An arginine on one helix of the target, a flavodoxin domain-containing protein from Francisellaceae, stands out beside a mostly hydrophobic stretch of surface. The design against this site is a 66-residue minibinder with three helices. Every structure and binding outcome here is computed, and none is measured.

Target sequence: MNILVIRGYSSENSFKQTIDVNNKKINLTVVHIGKPILVRKRLKQILSEHNFDNYDYIYVVSMSSCITSIIEERHFSKLCMITPFFLHSKSVRILLKSAPKDFFGCHILMLLNGFMGKFDSRIRVMLAELDIVTDNKYFEKGFENIQIITGLGHCLGEDGLLNIIREDLLAIAA

Starting binder: MNLKFENPKDREILKEIVRKKFDRVMEDDDDPEESTDAVFERFWERLLGRLKDPEIFKKVLEELGV

A model of the two together, with the target as the first chain:
Amino acid sequence: MNILVIRGYSSENSFKQTIDVNNKKINLTVVHIGKPILVRKRLKQILSEHNFDNYDYIYVVSMSSCITSIIEERHFSKLCMITPFFLHSKSVRILLKSAPKDFFGCHILMLLNGFMGKFDSRIRVMLAELDIVTDNKYFEKGFENIQIITGLGHCLGEDGLLNIIREDLLAIAA
Amino acid sequence: MNLKFENPKDREILKEIVRKKFDRVMEDDDDPEESTDAVFERFWERLLGRLKDPEIFKKVLEELGV
């Protein structure tokens, strides 16, 4: 089973890893959008480097969830958004109050491009219960397949992210 | 379009383009304590401060298709 994971803003390196889930060999490919100032270009680069047809499931984290605005809809049924970030009124207000100024540059570029993720009934979404970066109610109106992850906030470490993916793959296999 | 940051008229043109995109994002805004207009002026002030950097100005125009 081949899994693609596209992380949001991160200074961490891309990597490949093989894991075992329910006696099944899972090949993970983990990439990231890097610094947020060129999100659209970075996501297009990821699309040029990774054929989505080669993956059974694709996980998109935070701002990487905006990739749904530039991919073919035939891939939506194998997509899962984890703590998605679409720029909306509440997130704009929060970011203007609290975010570092370099993070704000990314939001300007997304806003100026109209670069937003798509709402679609085929896409699965995982929302963090304690997420204060975005409004979970904003996503509840636009998606039909929503799971709330208890006790977690918006910012997931690598281990937290991998654990969420392991649990999801176990649930799919059941 | 060939906008120049030092030209005040060009900054007003850019402000209107940005306002239209901003209004789309803020379409669902309903905050009772601070108006959407006040938020836009603060957003524009921060953007304008970043546009003093010629590389950022160039990137912003490129992203707008200007």

The arginine is target R93, and binder loop residues D29, D31 and E34 form salt bridges with it. From binder helix 1, K21 rests on target L112, V25 on L87 and H88, and M26 on S89 and V92. Helix 2 sets F43 against target L96, I108 and L111, while helix 3 reaches target K41 and N113. Each step edits the parent sequence, meaning the best design so far.

What D28E with E63R produces in the first step is weaker predicted binding. Binder loop residue 28 trades its hydrogen bond to target S89 for a salt bridge with target K141. In helix 3, E63 lay against target N113, whereas arginine only grazes L112 and N113. Either loss could be responsible, and both edits are dropped.

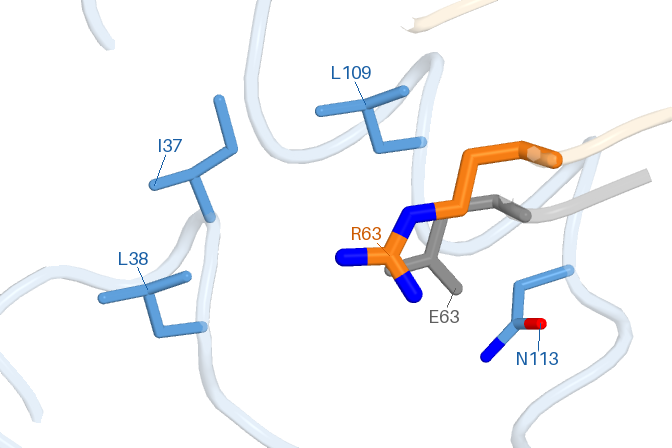
E63R, with the old side chain in gray, the new one in orange and target I37, L38, L109 and N113 in blue. The close-ups each come from a single predicted structure, whose polar contacts are dashed; the text goes by what most predictions agree on, which may be fewer bonds.

Following K21R, modelled binding is essentially unaltered. Arginine lies against target L112 as lysine did, probably because both offer a stretch of nonpolar carbons below the charged tip. The parent sequence keeps its lysine.

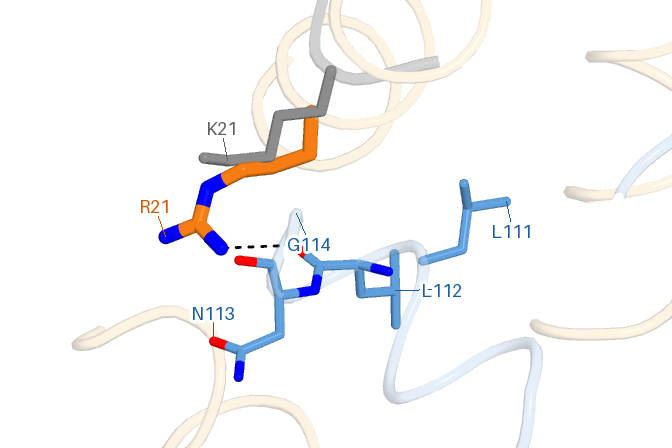
K21R beside target L111, L112, N113 and G114.

Introducing K21P and R50K into the binder lowers its predicted affinity sharply. Beforehand, K21 met target L112, and R50 in helix 2 brushed target K101, D102 and G105. The variant cannot be placed reliably on the target, so no new contacts explain the drop or divide the blame. The pair is discarded.

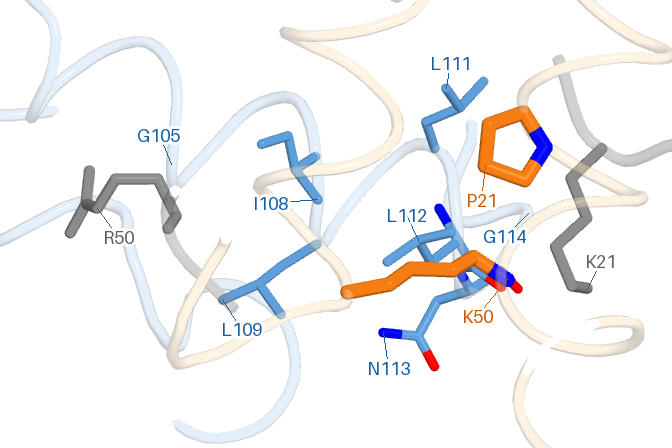
R50K and K21P laid onto the earlier design's pose, near target G105, I108, L109 and L112.

In silico, F43Q should lower affinity greatly. The phenylalanine sat among target L96, I108 and L111, and with glutamine no dependable bound arrangement emerges. A polar amide is presumably a poor substitute for a broad ring among these aliphatic side chains. F43 stays.

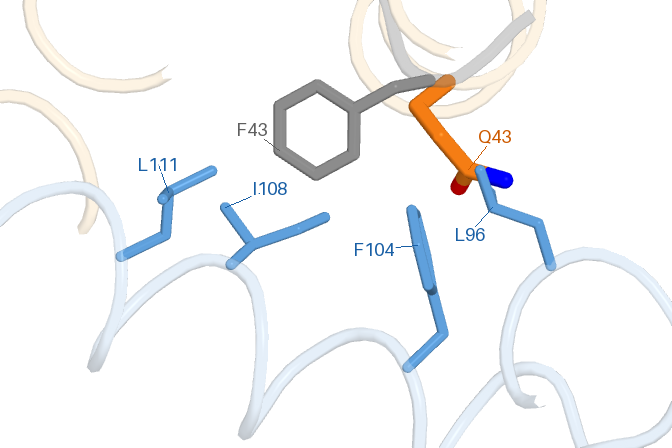
F43Q laid onto the earlier design's pose, with target L96, F104, I108 and L111.

By the model's reckoning, the E34A variant is a far weaker binder than the parent sequence. The loop glutamate held target R93 through a salt bridge and a backbone hydrogen bond, while the variant's placement is uncertain. Alanine cannot pair with a charge, and binder D29 and D31 apparently do not suffice alone. E34 is retained.

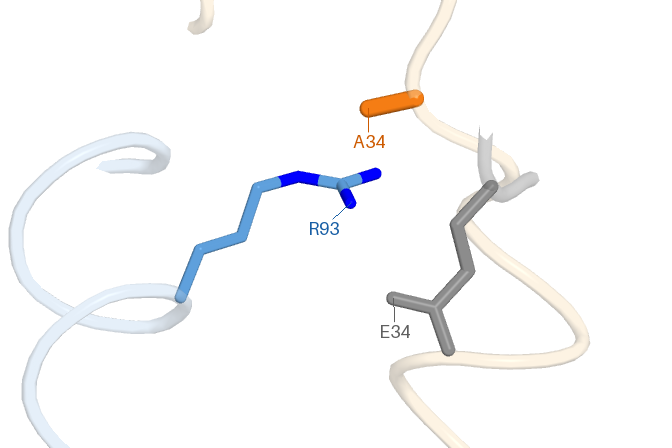
E34A laid onto the earlier design's pose, next to target R93.

With V25A and V39A, predicted engagement of the target persists about unchanged. Binder residue 25 gives up its packing against target L87 and H88 but makes a main-chain hydrogen bond with S89. In helix 2, residue 39 now only skims target R93 and L96, while binder M26 settles against R93 and binder R42 brings a like charge near it. Gains and losses may cancel, and neither edit is adopted.

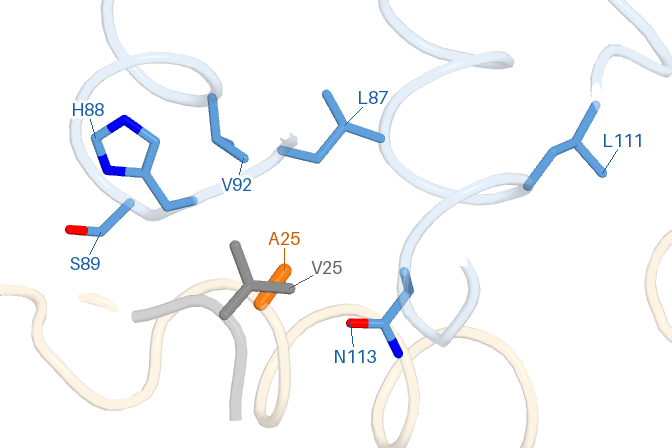
V25A with target L87, H88, S89 and V92.

What D28L with R50Q produces is weaker computed binding. Leucine cannot make the aspartate's hydrogen bond to target S89 and finds no lasting partner. Q50 improves on the arginine's glancing contacts, meeting target F104 and hydrogen bonding to the G105 backbone, and binder E63 gains a salt bridge with target R40. The loss at S89 may outweigh these gains, though the edits are not separated. Both are dropped.

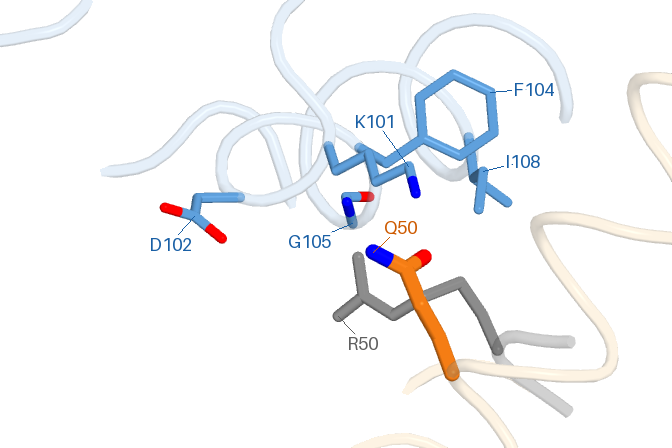
R50Q with target K101, D102, F104, G105 and I108.

Following T36V and R50M, predicted binding is enhanced. Residue 36 in helix 2 hardly reaches target R93 in either form, but M50 lies against target F104 and G105. Elsewhere, binder M26 meets target R93, R46 bonds to the backbone of target A99, and K59 meets target L38. A flexible nonpolar chain plausibly suits F104 better than arginine does, although T36V may also contribute. Both edits enter the parent sequence.

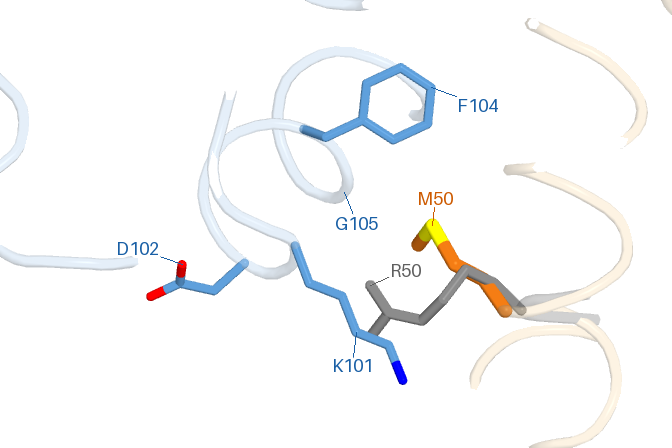
R50M with target K101, D102, F104 and G105.

Introducing E34K lowers the expected affinity steeply. The salt bridge and hydrogen bond to target R93 disappear, and lysine bonds instead to the backbone of target K97. The binder shifts, and helix 1 exchanges contacts: V18 leaves target L112, F22 moves from V92 to L96, and V25 from L87 to V92. Taken with E34A, this suggests that R93 needs an acidic partner here. The edit is rejected.

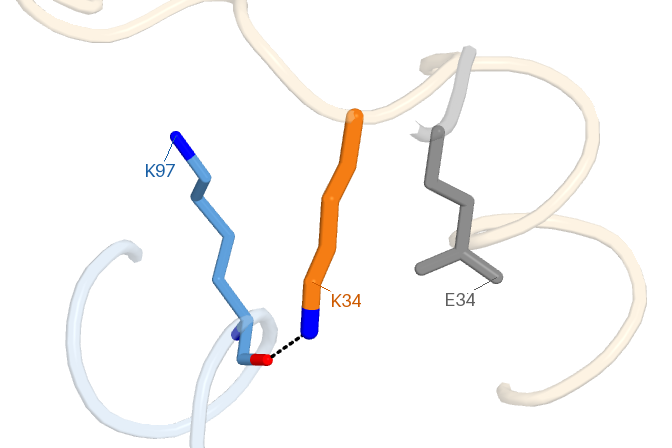
E34K near target K97, with the old binder laid onto the new pose.

In silico, F22V with F43I should lower affinity. In helix 1, F22 rested on target V92, whereas valine only brushes L111. I43 keeps target I108 but loses L96, F104 and L111, and binder R46 lets go of target A99. Fresh packing by binder R42, L47 and M50 seems not to repay the removal of two rings, and both phenylalanines stay.

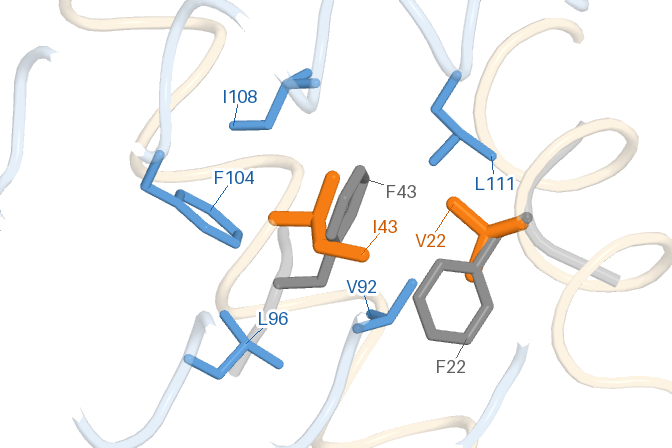
F43I and F22V with target V92, L96, F104, I108 and L111.

By the model's reckoning, the I56F variant is a stronger binder than the parent sequence. Isoleucine at this helix 3 position had no consistent contact, while phenylalanine reaches target G105 and L109. Glycine leaves a shallow hollow on a helix, which a flat ring is probably well suited to cover. Binder M50 also gains target K101, and K59 gains target L109. I56F is carried forward.

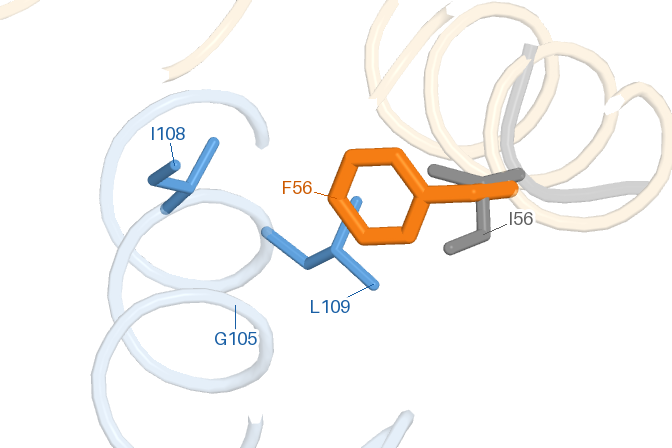
I56F with target G105, I108 and L109.

With K21W and K59H, modelled engagement of the target wanes. Tryptophan extends the lysine's contact with target L112 to N113 and G114 and bonds to the L112 backbone. In helix 3, residue 59 keeps target L109 and swaps target I37 for L38. These contacts do not explain the decline, and the parent sequence stands.

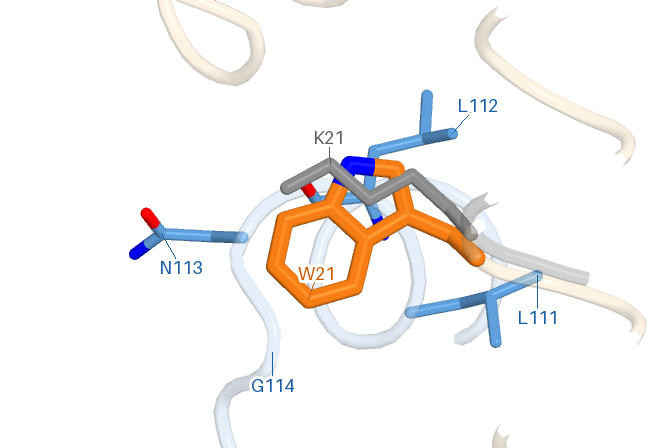
K21W with target L111, L112, N113 and G114.

What V25M with E63Q produces is much weaker predicted binding. Methionine adds target V92 to the valine's contacts with L87, H88 and L111, but the main-chain hydrogen bond to target S89 is lost. Q63 keeps the glutamate's contacts with target L109 and N113 and adds L112, while binder K59 leaves target I37. The longer residue at 25 may push the backbones apart, though E63Q could share the blame. Neither is kept.

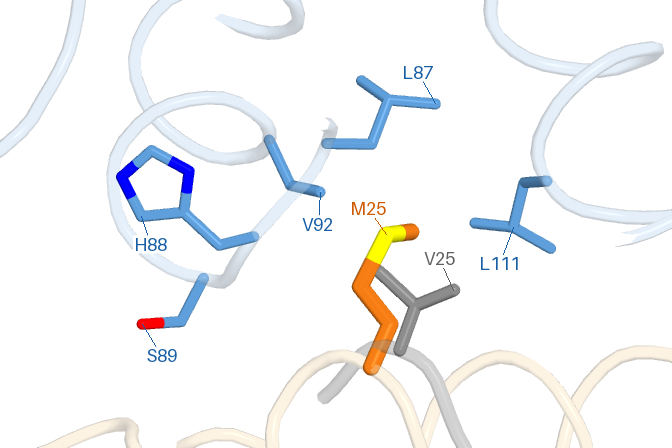
V25M with target L87, H88, S89, V92 and L111.

Following K21I and R46E, computed binding is greatly reduced. Residue 21 still rests on target L112. In helix 2, E46 stays against target F104 and gains a salt bridge with K101, but it cannot donate the arginine's hydrogen bond to the A99 backbone. Binder M50 loses target K101, and binder K59 and E63 both lose target L109. The new charge pair may come at the cost of the surrounding fit, and the edits are set aside.

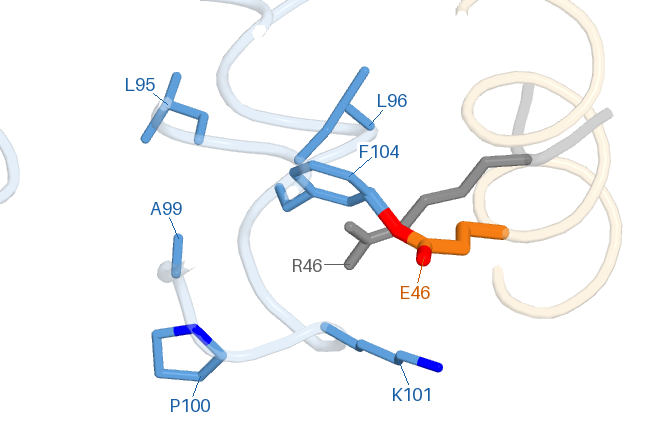
R46E with target L95, L96, A99, K101 and F104.

Introducing F22L and R46K keeps predicted affinity about where it was. Leucine takes over the ring's contact with target V92, and lysine preserves both the bond to the target A99 backbone and the contact with F104. This fits a preference for a long hydrogen-bond donor at 46. Extra contacts from binder K21 and R42 bring no clear gain, so the parent sequence is unchanged.

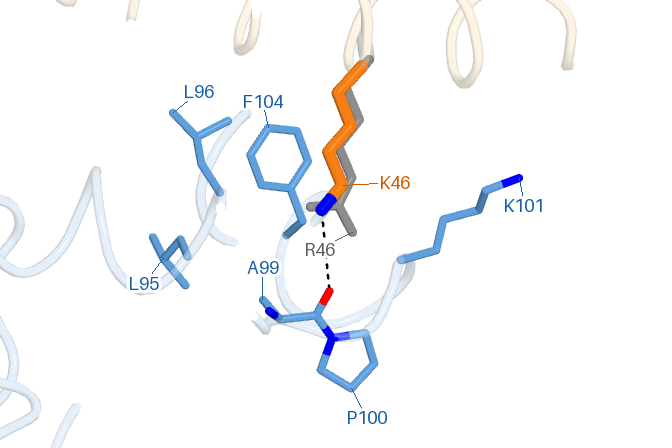
R46K with target L95, L96, A99, K101 and F104.

In silico, R42W should lower affinity. The helix 2 arginine only grazed target L96, and tryptophan leans on target K97 instead. The contacts offer no clear cause, although a large ring may be poorly buried there. R42 remains.

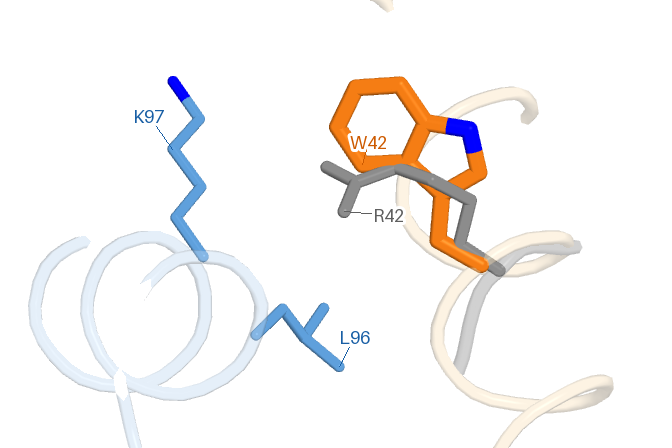
R42W with target L96 and K97.

By the model's reckoning, the V60L variant is a far weaker binder than the parent sequence. Both residues at this helix 3 position meet target L109 and L112, and the only contact lost is between binder K59 and target L109. That seems too little for so large an effect, so perhaps the extra carbon crowds an already close fit. Valine is kept.

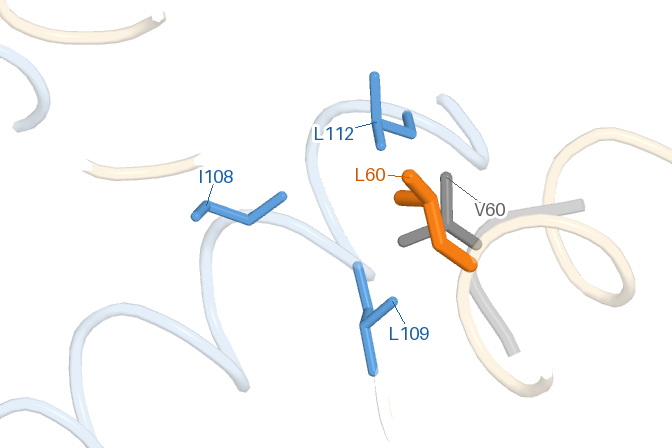
V60L with target I108, L109 and L112.

With V25L, predicted engagement of the target wanes. Like methionine, leucine adds target V92 but forfeits the main-chain hydrogen bond with target S89. Binder D28 also loses its bond to the S89 backbone, and new contacts from binder K21 and F43 do not compensate. Since alanine allowed the main-chain bond, the likely lesson is that residue 25 must be small enough for the backbones to meet. V25 stays.

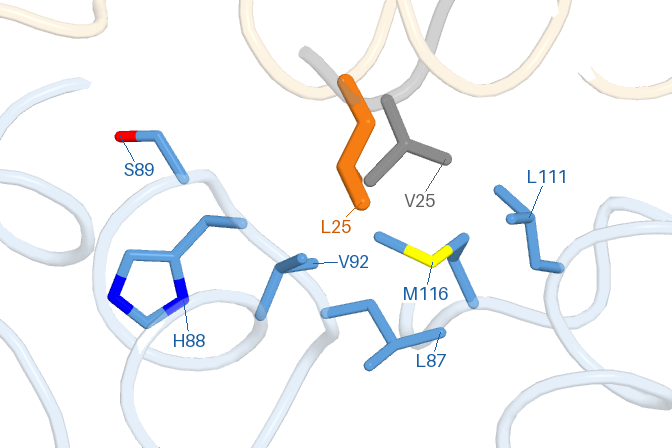
V25L with target L87, H88, S89, V92, L111 and M116.

What K21P with V66L produces is tighter predicted binding. Proline lies against target L111 as well as the lysine's partner L112, while binder F22 loses target V92. Residue 66, at the binder's C-terminus, has no persistent target contact in either form. A compact nonpolar ring plausibly suits the two leucines, but K21P is never tested alone. Its poor showing with R50K may reflect that partner edit or the earlier parent sequence. Both edits are kept.

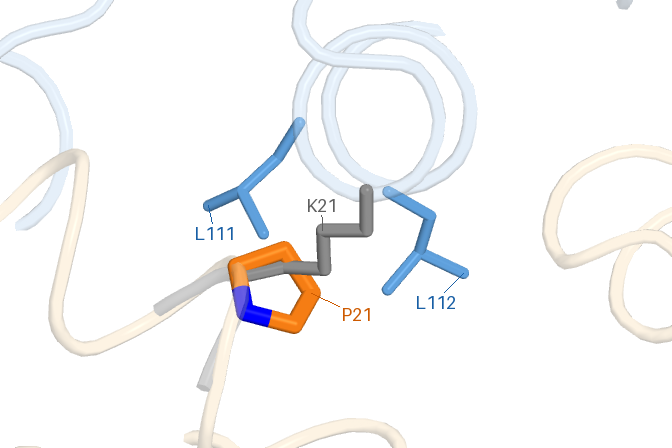
K21P with target L111 and L112.

The best design therefore carries K21P, T36V, R50M, I56F and V66L. It is predicted to bind far better than the starting binder, and its interface is modelled with confidence.

Final binder: MNLKFENPKDREILKEIVRKPFDRVMEDDDDPEESVDAVFERFWERLLGMLKDPEFFKKVLEELGL

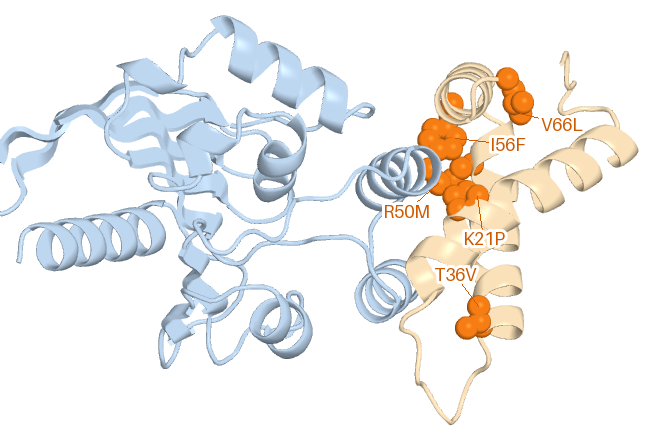
The whole final complex, with the target in pale blue, the binder in pale orange and side chains that differ from the start as orange spheres.

The predictions favor a binder that surrounds target R93 with acidic side chains and covers the neighboring hydrophobic surface closely. Binder D29, D31 and E34 supply the charge, although only E34 is tested. Phenylalanine is favored at binder position 43, against target L96, F104, I108 and L111, and at 56, over target G105 and L109. Methionine at 50 and proline at 21 extend this nonpolar cover, with the caveat that each arrives alongside another edit.

Around that core, the predictions favor hydrogen bonds to the target's backbone: a small residue at binder position 25 and aspartate at 28 for target S89, and arginine or lysine at 46 for target A99. They argue against removing or reversing the charge at 34, putting a polar residue at 43, enlarging V25 or V60, and placing tryptophan at 42. Paired edits also cast doubt on a smaller residue at 43 and an acid at 46. Several variants touch more of the target yet are predicted to bind less well, so added bulk is favored only where it leaves the existing fit intact.